# Charge, Grease and Tight Corners: An Antibody on a Peptidase M15A Domain

The target is a Peptidase M15A C-terminal domain-containing protein from the bacterium Jonquetella; the sequence here may be one domain of it. The binder is an antibody Fv, a heavy and a light variable domain.

Target sequence: MTLVISDGMSKSAALAVSPACPCCGLDLTAPELDAAVKKLWERVGPLRITSGTRCPSHNRAVGGVPRSRHLRGRAVDVAADSGLLRAICRAAEECGFNQILPYQEKGYVHLGV

Starting design: VH: QVQLQESGPGLVAPSQSLSITCTVSGFSLTSYAVNWVRQPPGKGLEWLGMIFGLGNTAYNSALKSRLSISKDNSKSQVFLKMNSLHTDDTARYYCARTENWTMGYWGQGTTLTVSS VL: DIVLTQSPASLSASVGETVTITCRASGNVGTRLAWYQQKQGKSPQLLVYYTFMLEDGVPSRFSGSGSGTQYSLKINSLQPEDFGSYYCQHAGGLSPTFGGGTKLEIK

Folding the sequences together gives this model.
Amino acid sequence: MTLVISDGMSKSAALAVSPACPCCGLDLTAPELDAAVKKLWERVGPLRITSGTRCPSHNRAVGGVPRSRHLRGRAVDVAADSGLLRAICRAAEECGFNQILPYQEKGYVHLGV
Amino acid sequence: QVQLQESGPGLVAPSQSLSITCTVSGFSLTSYAVNWVRQPPGKGLEWLGMIFGLGNTAYNSALKSRLSISKDNSKSQVFLKMNSLHTDDTARYYCARTENWTMGYWGQGTTLTVSS
Amino acid sequence: DIVLTQSPASLSASVGETVTITCRASGNVGTRLAWYQQKQGKSPQLLVYYTFMLEDGVPSRFSGSGSGTQYSLKINSLQPEDFGSYYCQHAGGLSPTFGGGTKLEIK
Repeated sequence: MTLVISDGMSKSAALAVSPACPCCGLDLTAPELDAAVKKLWERVGPLRITSGTRCPSHNRAVGGVPRSRHLRGRAVDVAADSGLLRAICRAAEECGFNQILPYQEKGYVHLGV
Repeated sequence: QVQLQESGPGLVAPSQSLSITCTVSGFSLTSYAVNWVRQPPGKGLEWLGMIFGLGNTAYNSALKSRLSISKDNSKSQVFLKMNSLHTDDTARYYCARTENWTMGYWGQGTTLTVSS
Repeated sequence: DIVLTQSPASLSASVGETVTITCRASGNVGTRLAWYQQKQGKSPQLLVYYTFMLEDGVPSRFSGSGSGTQYSLKINSLQPEDFGSYYCQHAGGLSPTFGGGTKLEIK
């Protein structure tokens, strides 16, 4: 489980990281995902993780695909402005993520293991 | 092997500036964050700040106005600067690399004495 | 900022005793609570990360526990090499903070 601490950042910009599903508290965070997120954090600093584990009903509610890695605790969505987002995507390649799906216009990247 | 080594001036007068260097080996500064921690004589540990792989930083809010952390990736060096020194800044200064969100690797530290 | 309050500030114990040191957080720190040992004149060394995970090489007589705002480090069957200072730390954020420390002395 990762936590974003807001020292030197506004609280609204440094959301507390919750890998758990917001609707029911389900948390299936895989060891591989946790390890990759730690490596990414060391490279780029605080991560604004907006989505982690999703239960099936939450996954449907947010428009997730039926085999989403979020359902198995193997993905996170990270929000960032465009410059930081590009840096996150480059760094993620070295951190053990094998699924890197940027949504530049929406300001986030999906990272999966 | 991961190693960190601090070096600094030892003795500095009040109101002057401090510059301490942490030289690292066995890892890349682009891949790991490095922390600065100090310990006044007979007292506990105080986190000062850290620098991440990209070069962005975070600081102890109580000291932020006086601190600057930077690095030179090609030289494997991290720098701590502190302005407007007081006698209360007398301490042993450590650099430490992250491991599992914590500080798994520490230098031996270097002592700074602030005295006229 | 999260404030960590350790108790006791100092503790005297004999070899062979079991001791417990506590760390209370001003807010929820989850599982990212670490413990460090510092022997006289030496650098701190990581003992425990993720609240209960022992760093490699740390004897099994050490154990960490806790959740939310209340955490403990337990040392079973105290050995001569265990005397020194112990610090808890909230890890993994922008503002890592240390507890005030607990000095463990031989009785």

Residues are numbered sequentially along each chain. The site on the target combines a helical stretch, including Asp34, Lys38, Trp41, Glu42, Arg43 and Val44, with loop residues Leu15, Ala16, Val17, Gly45 and Pro46. It offers a broad aromatic ring, some greasy patches and charges of both signs.

In the starting design, heavy Met50, Phe52, Thr98 and Trp101 gather around the target's Trp41. Heavy Gly53 and Leu54 pair backbone to backbone with the target's helix end, and the light chain adds Tyr50 at Lys38 and Leu94 at Pro46.

Both the structures and the verdicts on binding come from a prediction model; nothing here was measured in a lab. Each step changes the working design, and its changes are kept only if predicted binding improves.

## Heavy Gly53 to Ala, light Leu94 to Phe

Can two tight spots take slightly larger side chains? Predicted affinity is far lower, so the working design stands. In CDR-H2, heavy Gly53 shares backbone hydrogen bonds with the target's Glu42 and Arg43. In CDR-L3, light Leu94 rests against Pro46. With both changes, the model no longer places the binder reliably, so new contacts can't be read. Crowding is a plausible cause, since both side chains grow, but the step can't say which one matters.

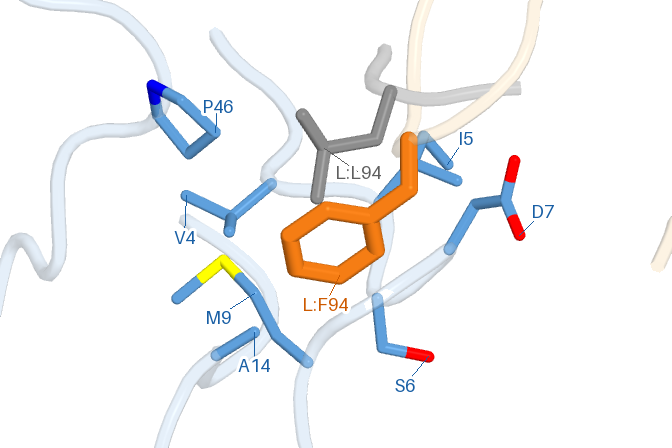
Light Leu94 to Phe, laid onto the earlier pose near the target's Pro46 and Ile5, with the old side chain in gray, the new one in orange and target residues in blue. Throughout, dashed lines are the polar contacts of just the one model drawn; the text follows the consensus of the predictions, so the two can differ.

## Heavy Trp101 to Leu, light Ala91 to Asn

Does CDR-H3 need its large aromatic ring at the target's Trp41? The pair outperforms the working design in silico, and both changes are carried forward. Heavy Trp101 lay against Lys38 and Trp41; Leu101 keeps both and adds Ala16. Light Asn91, in CDR-L3, comes near Trp41, where Ala91 had no steady contact. Nearby, light Gly93 gains a backbone hydrogen bond to Trp41 and heavy Phe52 reaches Val44, while light Leu94 loses Pro46. Leu may simply fit better as a smaller hydrophobic side chain, though Asn91 could share the credit.

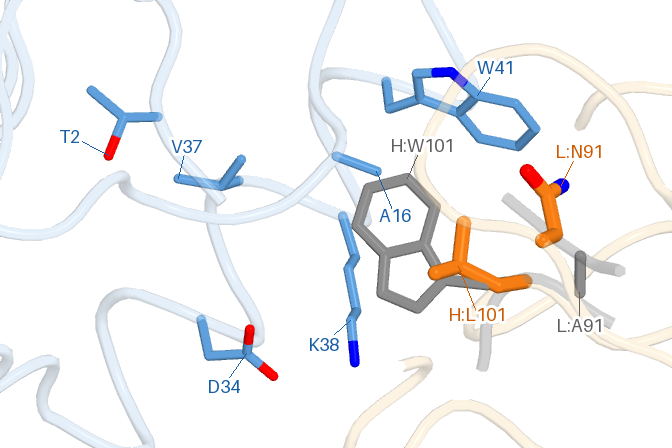
Heavy Trp101 to Leu and light Ala91 to Asn, near the target's Ala16, Lys38 and Trp41.

## Heavy Ser31 to Lys, light Arg32 to Glu

What if the charges at the rim are rearranged? Predicted binding is improved, and the working design now holds Lys31 and Glu32. Heavy Ser31, in CDR-H1, made a hydrogen bond to the target's Arg43. Lys31 lies along Arg43 instead, despite their like charges. In CDR-L1, light Arg32 only skimmed Met1 and Val17, while Glu32 forms a salt bridge with Lys38 and rests on Val17, with the like-charged Asp34 close by. Light Asn91 also settles more firmly on Trp41. The opposite charges of Glu32 and Lys38 are the likeliest help, though the step doesn't isolate them.

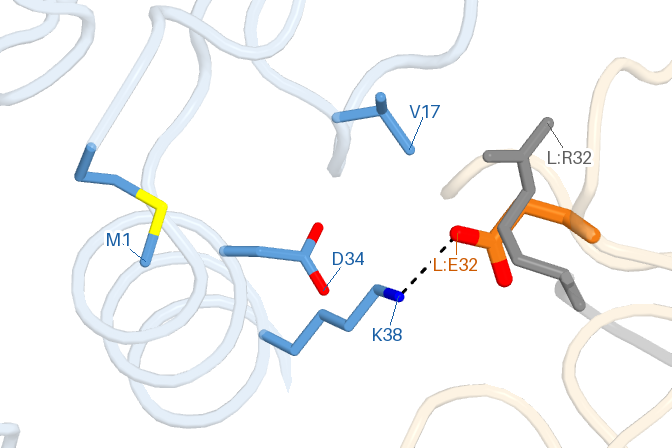
Light Arg32 to Glu, near the target's Lys38, Asp34 and Val17.

## Heavy Gly53 to Trp, light Asn91 to Ile

Could a large ring at heavy 53 and a greasy side chain at light 91 grip more of the surface? This version ranks far lower, and neither change is kept. Gly53 holds backbone hydrogen bonds with the target's Glu42 and Arg43, and Asn91 lies on Trp41. The model finds no dependable placement for the changed binder, so the fate of those contacts is unknown. Trp is far bulkier than Gly, which may be too much for so close an approach, but Ile91 could also contribute.

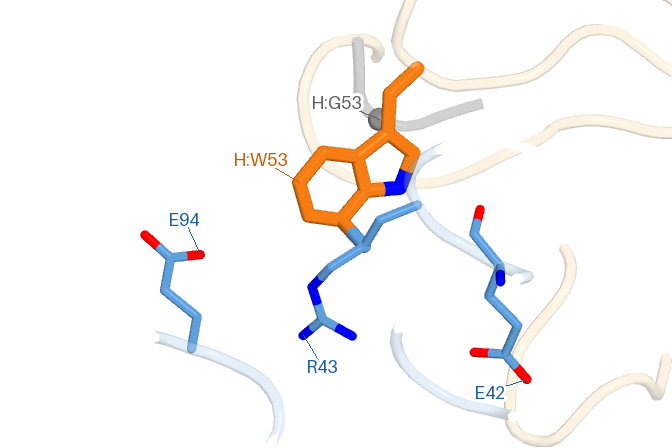
Heavy Gly53 to Trp, near the target's Glu42, Arg43 and Glu94.

## Light Val29 to Tyr, light Gly93 to Ala

How much freedom does the light chain have at these two positions? Predicted affinity decreases, and the working design is unchanged. In CDR-L1, residue 29 has no steady target contact as either Val or Tyr. In CDR-L3, Gly93 gives a backbone hydrogen bond to Trp41, which Ala93 lacks. The binder also shifts: light Asn91 leaves Trp41 and heavy Glu99 loses its backbone bond to Glu42, while light Tyr50 gains Lys38. Even Ala's small methyl group may disturb position 93, but Tyr29 came along with it.

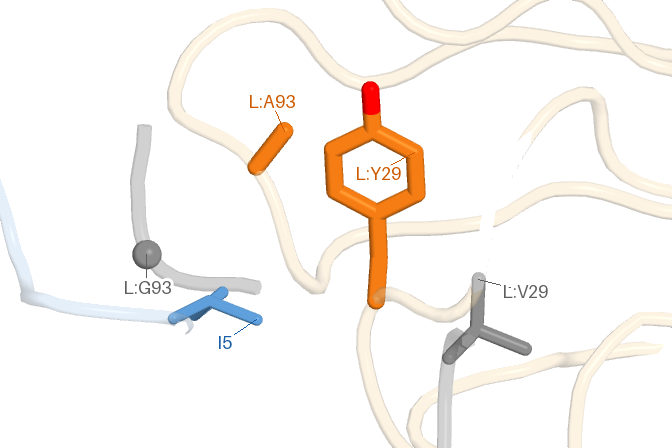
Light Gly93 to Ala and light Val29 to Tyr, with the old binder laid onto the new pose, near the target's Ile5.

## Heavy Thr98 to Phe, light Gly92 to Ile

Would more hydrophobic bulk help in both CDR3 loops? Predicted binding is sharply reduced. Heavy Thr98 touches the target's Trp41 and Glu42; Phe98 merely grazes Glu42. Light Gly92 pairs backbone to backbone with Ala16, and Ile92 has no steady contact. As the binder shifts, heavy Leu101 gains Leu15 and Leu54 gains Ala87, but the backbone bonds from heavy Ala33 and Glu99 to Glu42 disappear. The larger side chains probably can't fit in the original arrangement, and the design before this step remains in use.

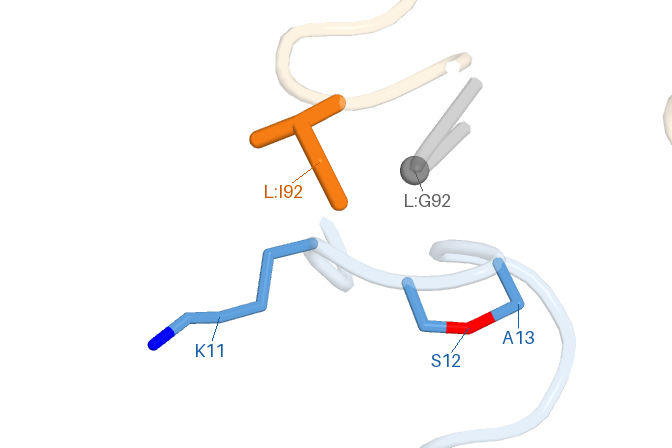
Light Gly92 to Ile, with the old binder laid onto the new pose, near the target's Lys11, Ser12 and Ala13.

## Heavy Tyr32 to Asn, heavy Phe52 to Ile

Are these two heavy-chain aromatic rings replaceable? Together, the changes underperform badly in silico and are dropped. Residue 32, in CDR-H1, makes only light contact with Glu42 as either Tyr or Asn. Phe52, in CDR-H2, covers Trp41, Val44, Gly45 and Pro46, whereas Ile52 keeps only Val44 and Gly45. The binder moves, and the hydrogen bonds from heavy Ala33 and Asn56 are lost. Ile has no aromatic ring to set against Trp41, a reasonable but unisolated explanation.

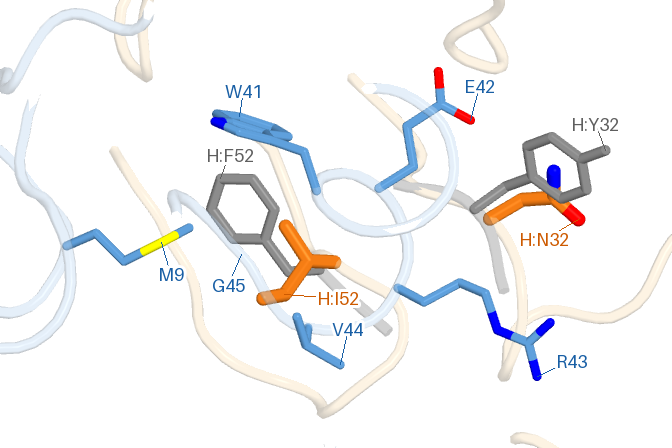
Heavy Phe52 to Ile and heavy Tyr32 to Asn, with the old binder laid onto the new pose, near the target's Trp41, Val44 and Gly45.

## Heavy Thr30 to Lys, light His90 to Gln

Do positions with little or no direct contact matter? Predicted affinity is much lower, so Thr30 and His90 stay. Heavy residue 30, in CDR-H1, skims Arg43 both before and after, and light residue 90, in CDR-L3, has no steady contact either way. Yet the binder shifts, losing heavy Thr98's contact with Trp41 and the backbone bonds from Ala33 and Glu99 to Glu42. Light Tyr50 gains Lys38. The direct contacts of the changed residues don't explain the size of the drop.

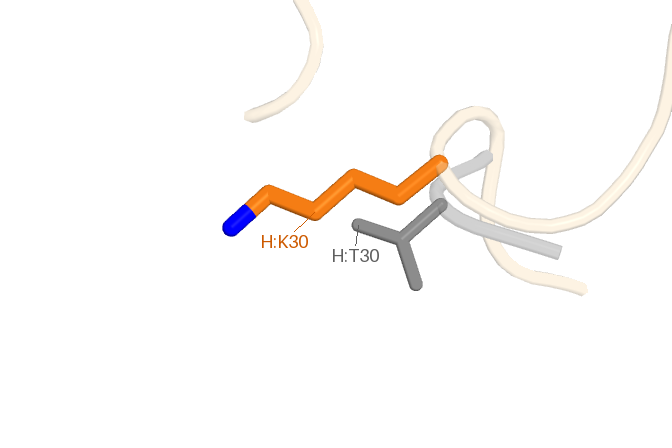
Heavy Thr30 to Lys, with no target residue close enough to be drawn.

## Heavy Thr30 to Gln, heavy Asn56 to Gly

What if residue 30 is polar but uncharged, and Asn56 loses its side chain? The result ranks far lower than the working design. Gln30 skims Arg43 just as Thr30 did. Asn56, in CDR-H2, uses its side chain to hydrogen bond with the backbone of the target's Val44; Gly56 has no side chain to do so. Heavy Phe52 and Leu54 pick up Glu42 and Arg43, but the contacts from Ala33, Thr98 and Glu99 described in the previous step vanish again. The missing Asn side chain is a likely factor, not a proven one, and both original residues stay.

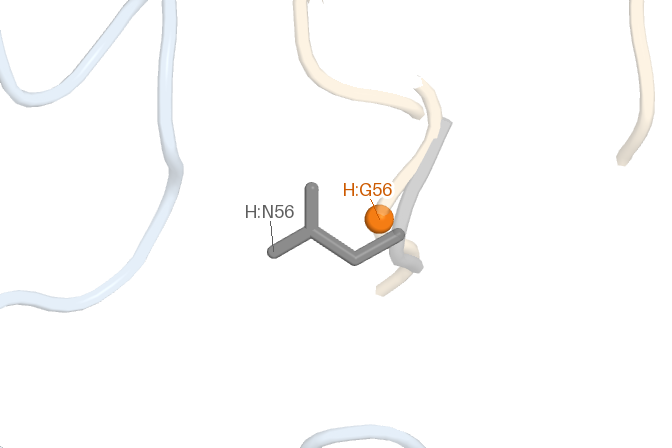
Heavy Asn56 to Gly, with the old binder laid onto the new pose and no target residue close enough to be drawn.

## Heavy Ala33 to Arg, light Val29 to Asn

Is there room for a long, charged side chain at heavy 33? Predicted binding is greatly reduced, and the working design keeps Ala33 and Val29. Ala33, in CDR-H1, makes a backbone hydrogen bond to the target's Glu42, while light Val29 has no steady contact. The new complex can't be positioned with confidence, so its contacts stay unknown. Arg's size may be a poor match for a site where the backbone itself comes close to the target, although Asn29 changed too.

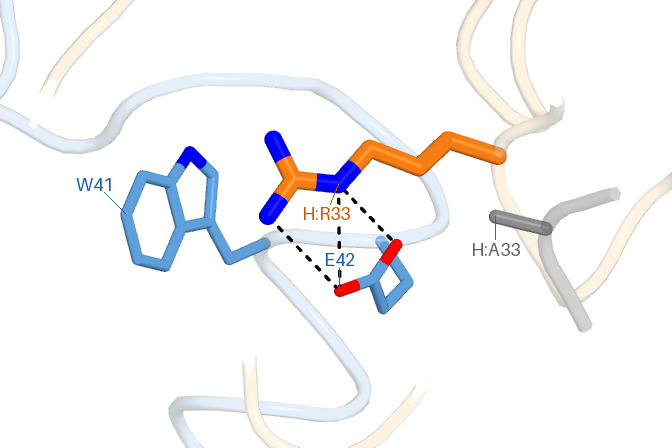
Heavy Ala33 to Arg, near the target's Trp41 and Glu42.

## Heavy Asn100 to Asp, light Leu94 to Tyr

Does a negative charge in CDR-H3 suit this site, and can light 94 be aromatic? The pair ranks lower, and it isn't carried forward. Heavy residue 100 sits lightly near Lys38 and Glu42 as either Asn or Asp. Light residue 94 rests on Pro46 as either Leu or Tyr. The binder shifts, but these contacts don't account for the loss. Repulsion between Asp100 and Glu42 is possible, yet Lys38 is just as near and would favor Asp.

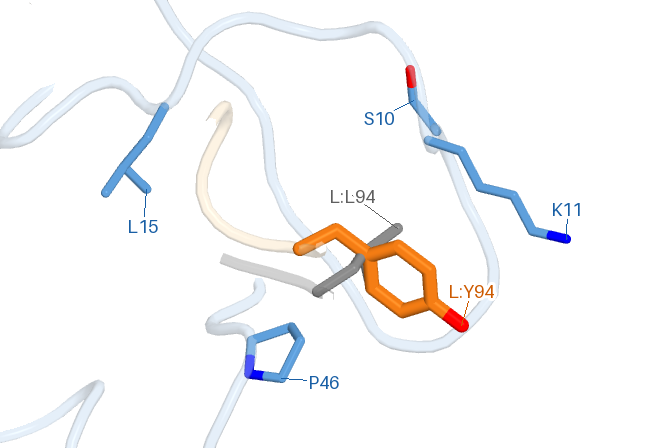
Light Leu94 to Tyr, near the target's Pro46, Leu15 and Lys11.

## Heavy Thr30 to Val, heavy Leu54 to Ser

Can CDR-H2 give up a greasy side chain at its tip? Predicted affinity falls by a large margin, leaving the working design in place. Leu54 pairs through its backbone with the target's Arg43 and lays its side chain on Val44, while Thr30 skims Arg43. The model no longer settles on a trustworthy arrangement. Ser is smaller and more polar than Leu, so weaker hydrophobic contact with Val44 is a fair inference, with Val30 as a second possible cause.

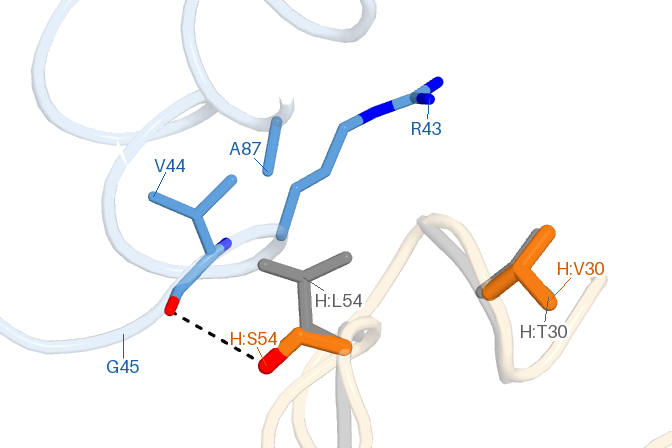
Heavy Leu54 to Ser and heavy Thr30 to Val, near the target's Arg43, Val44 and Ala87.

## Heavy Thr98 to Gln, heavy Leu101 to Phe

Would a longer polar residue and an aromatic ring improve CDR-H3? In silico, they underperform the working design, which keeps Thr98 and Leu101. Thr98 touches Trp41 and Glu42, but Gln98 only brushes Glu42. Phe101 stays on Lys38 and Trp41 and gives up Ala16. The shifted binder gains a backbone bond from heavy Asn100 to Glu42 and loses the one from Ala33. Both new side chains are larger, so a poorer fit is plausible.

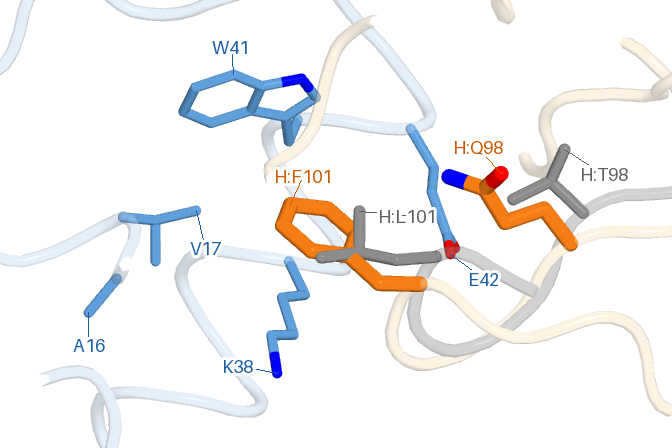
Heavy Leu101 to Phe and heavy Thr98 to Gln, near the target's Ala16, Lys38 and Trp41.

## Heavy Asn100 to Arg, light Gly92 to Asp

What does a positive charge at heavy 100 do, alongside a negative one at light 92? Predicted affinity increases, and both changes join the working design. Arg100 still sits only lightly near Lys38 and Glu42. Light Asp92 skims Leu15 and gives up Gly92's backbone pairing with Ala16. Heavy Phe52 also loses Val44, and Glu99 its backbone bond to Glu42. On contacts alone, this looks like a loss, so they don't explain the gain. Attraction between Arg100 and Glu42 may help, but that is tentative with Lys38 nearby.

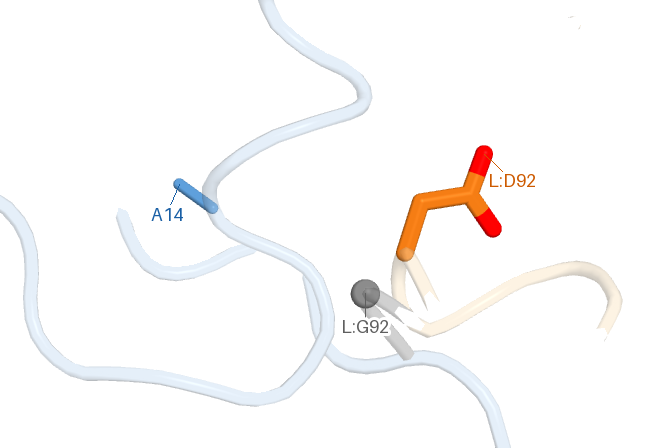
Light Gly92 to Asp, near the target's Ala14.

## Heavy Leu54 to Val, heavy Leu101 to Trp

Does Trp101 deserve a second look in this altered setting? Predicted binding is reduced, so Leu stays at both positions. Val54 preserves the backbone pairing with Arg43 and the contact with Val44. Trp101 even gathers more partners, touching Val17, Lys38, Trp41 and Glu42 and adding a backbone bond to Glu42. But the binder shifts, and heavy Met50 and Phe52 both come off Trp41, while Ala33 loses its bond to Glu42. The bulk of Trp may displace its neighbors, so local gains needn't help the whole.

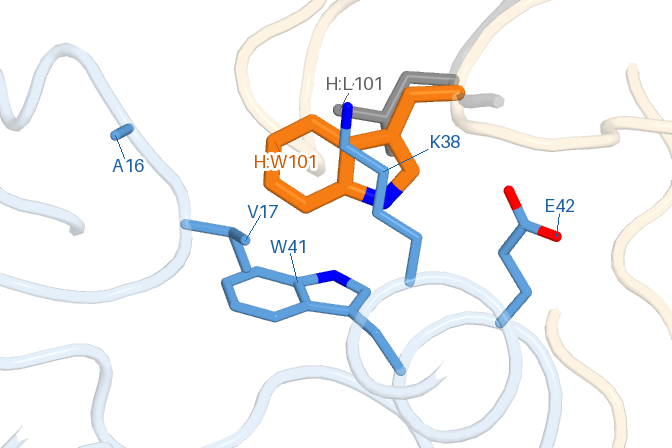
Heavy Leu101 to Trp, near the target's Val17, Trp41 and Glu42.

## Heavy Lys31 to Phe, light Glu32 to Arg

What happens if the two charged rim positions are changed again? The design ranks far lower, and Lys31 and Glu32 remain. Lys31 lies along the target's Arg43, and Glu32 forms a salt bridge with Lys38 while touching Val17. No reliable placement emerges for the new pair. Arg32 would bring a positive charge toward the positive Lys38, a likely handicap, but Phe31 may matter as well.

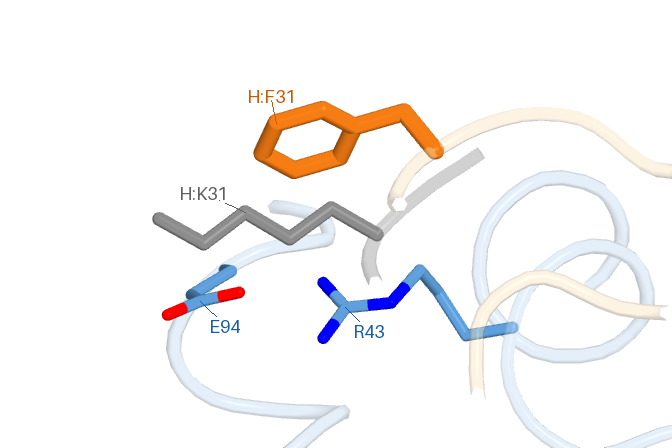
Heavy Lys31 to Phe, near the target's Arg43 and Glu94.

## Heavy Asn56 to Tyr, light Asp92 to Trp

Can two aromatic rings widen the footprint? Predicted affinity is far lower, and neither ring is kept. Tyr56 does reach Ile5 and Pro46, but the side-chain hydrogen bond from Asn56 to Val44's backbone is gone. Light Trp92 finds no steady contact. The binder shifts, costing heavy Ala33 its bond to Glu42, heavy Thr98 its contact with Trp41 and light Glu32 its contact with Val17. The new rings are probably too large for the original arrangement.

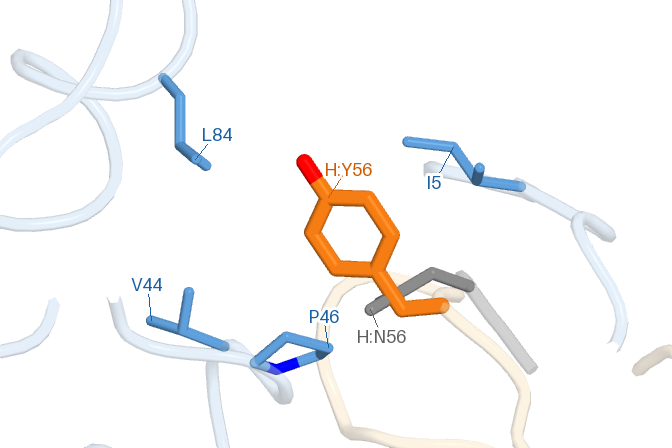
Heavy Asn56 to Tyr, with the old binder laid onto the new pose, near the target's Ile5, Val44 and Pro46.

## The best design

The overall best is the working design that gained heavy Arg100 and light Asp92. It also carries heavy Lys31 and Leu101, and light Glu32 and Asn91. It ranks far higher than the starting design, and its interface is predicted with confidence.

Final design: VH: QVQLQESGPGLVAPSQSLSITCTVSGFSLTKYAVNWVRQPPGKGLEWLGMIFGLGNTAYNSALKSRLSISKDNSKSQVFLKMNSLHTDDTARYYCARTERLTMGYWGQGTTLTVSS VL: DIVLTQSPASLSASVGETVTITCRASGNVGTELAWYQQKQGKSPQLLVYYTFMLEDGVPSRFSGSGSGTQYSLKINSLQPEDFGSYYCQHNDGLSPTFGGGTKLEIK

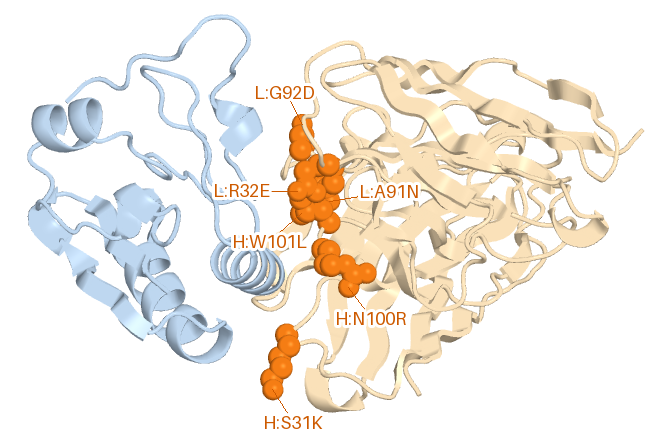
The whole final complex, with the target in pale blue, the binder in pale orange and the side chains that differ from the start as orange spheres.

## What this target wants from a binder

The predictions favor a compact, hydrophobic grip on the target's Trp41. Heavy Phe52 supplies an aromatic ring, Met50 and Thr98 add support, and Leu101 does better than Trp or Phe in the combinations tried. At the edge, heavy Leu54 covers Val44; Ser there came with a large loss, and Val with a smaller one.

They also favor keeping close backbone contacts uncrowded. Heavy Gly53 and Ala33 and light Gly93 all fared worse when enlarged, and heavy Asn56, whose side chain bonds to Val44's backbone, fared worse as Gly or Tyr. Heavy Thr30 is best left alone: Lys, Gln and Val all accompanied large drops, for reasons the contacts don't show.

For charge, light Glu32 suits Lys38, while heavy Lys31 and Arg100 and light Asp92 belong to improved pairs without clear individual credit. Avoid large hydrophobic residues at light 92, where both Ile and Trp came with large losses. Since every step joined two changes, these are leads to test one at a time, not settled rules.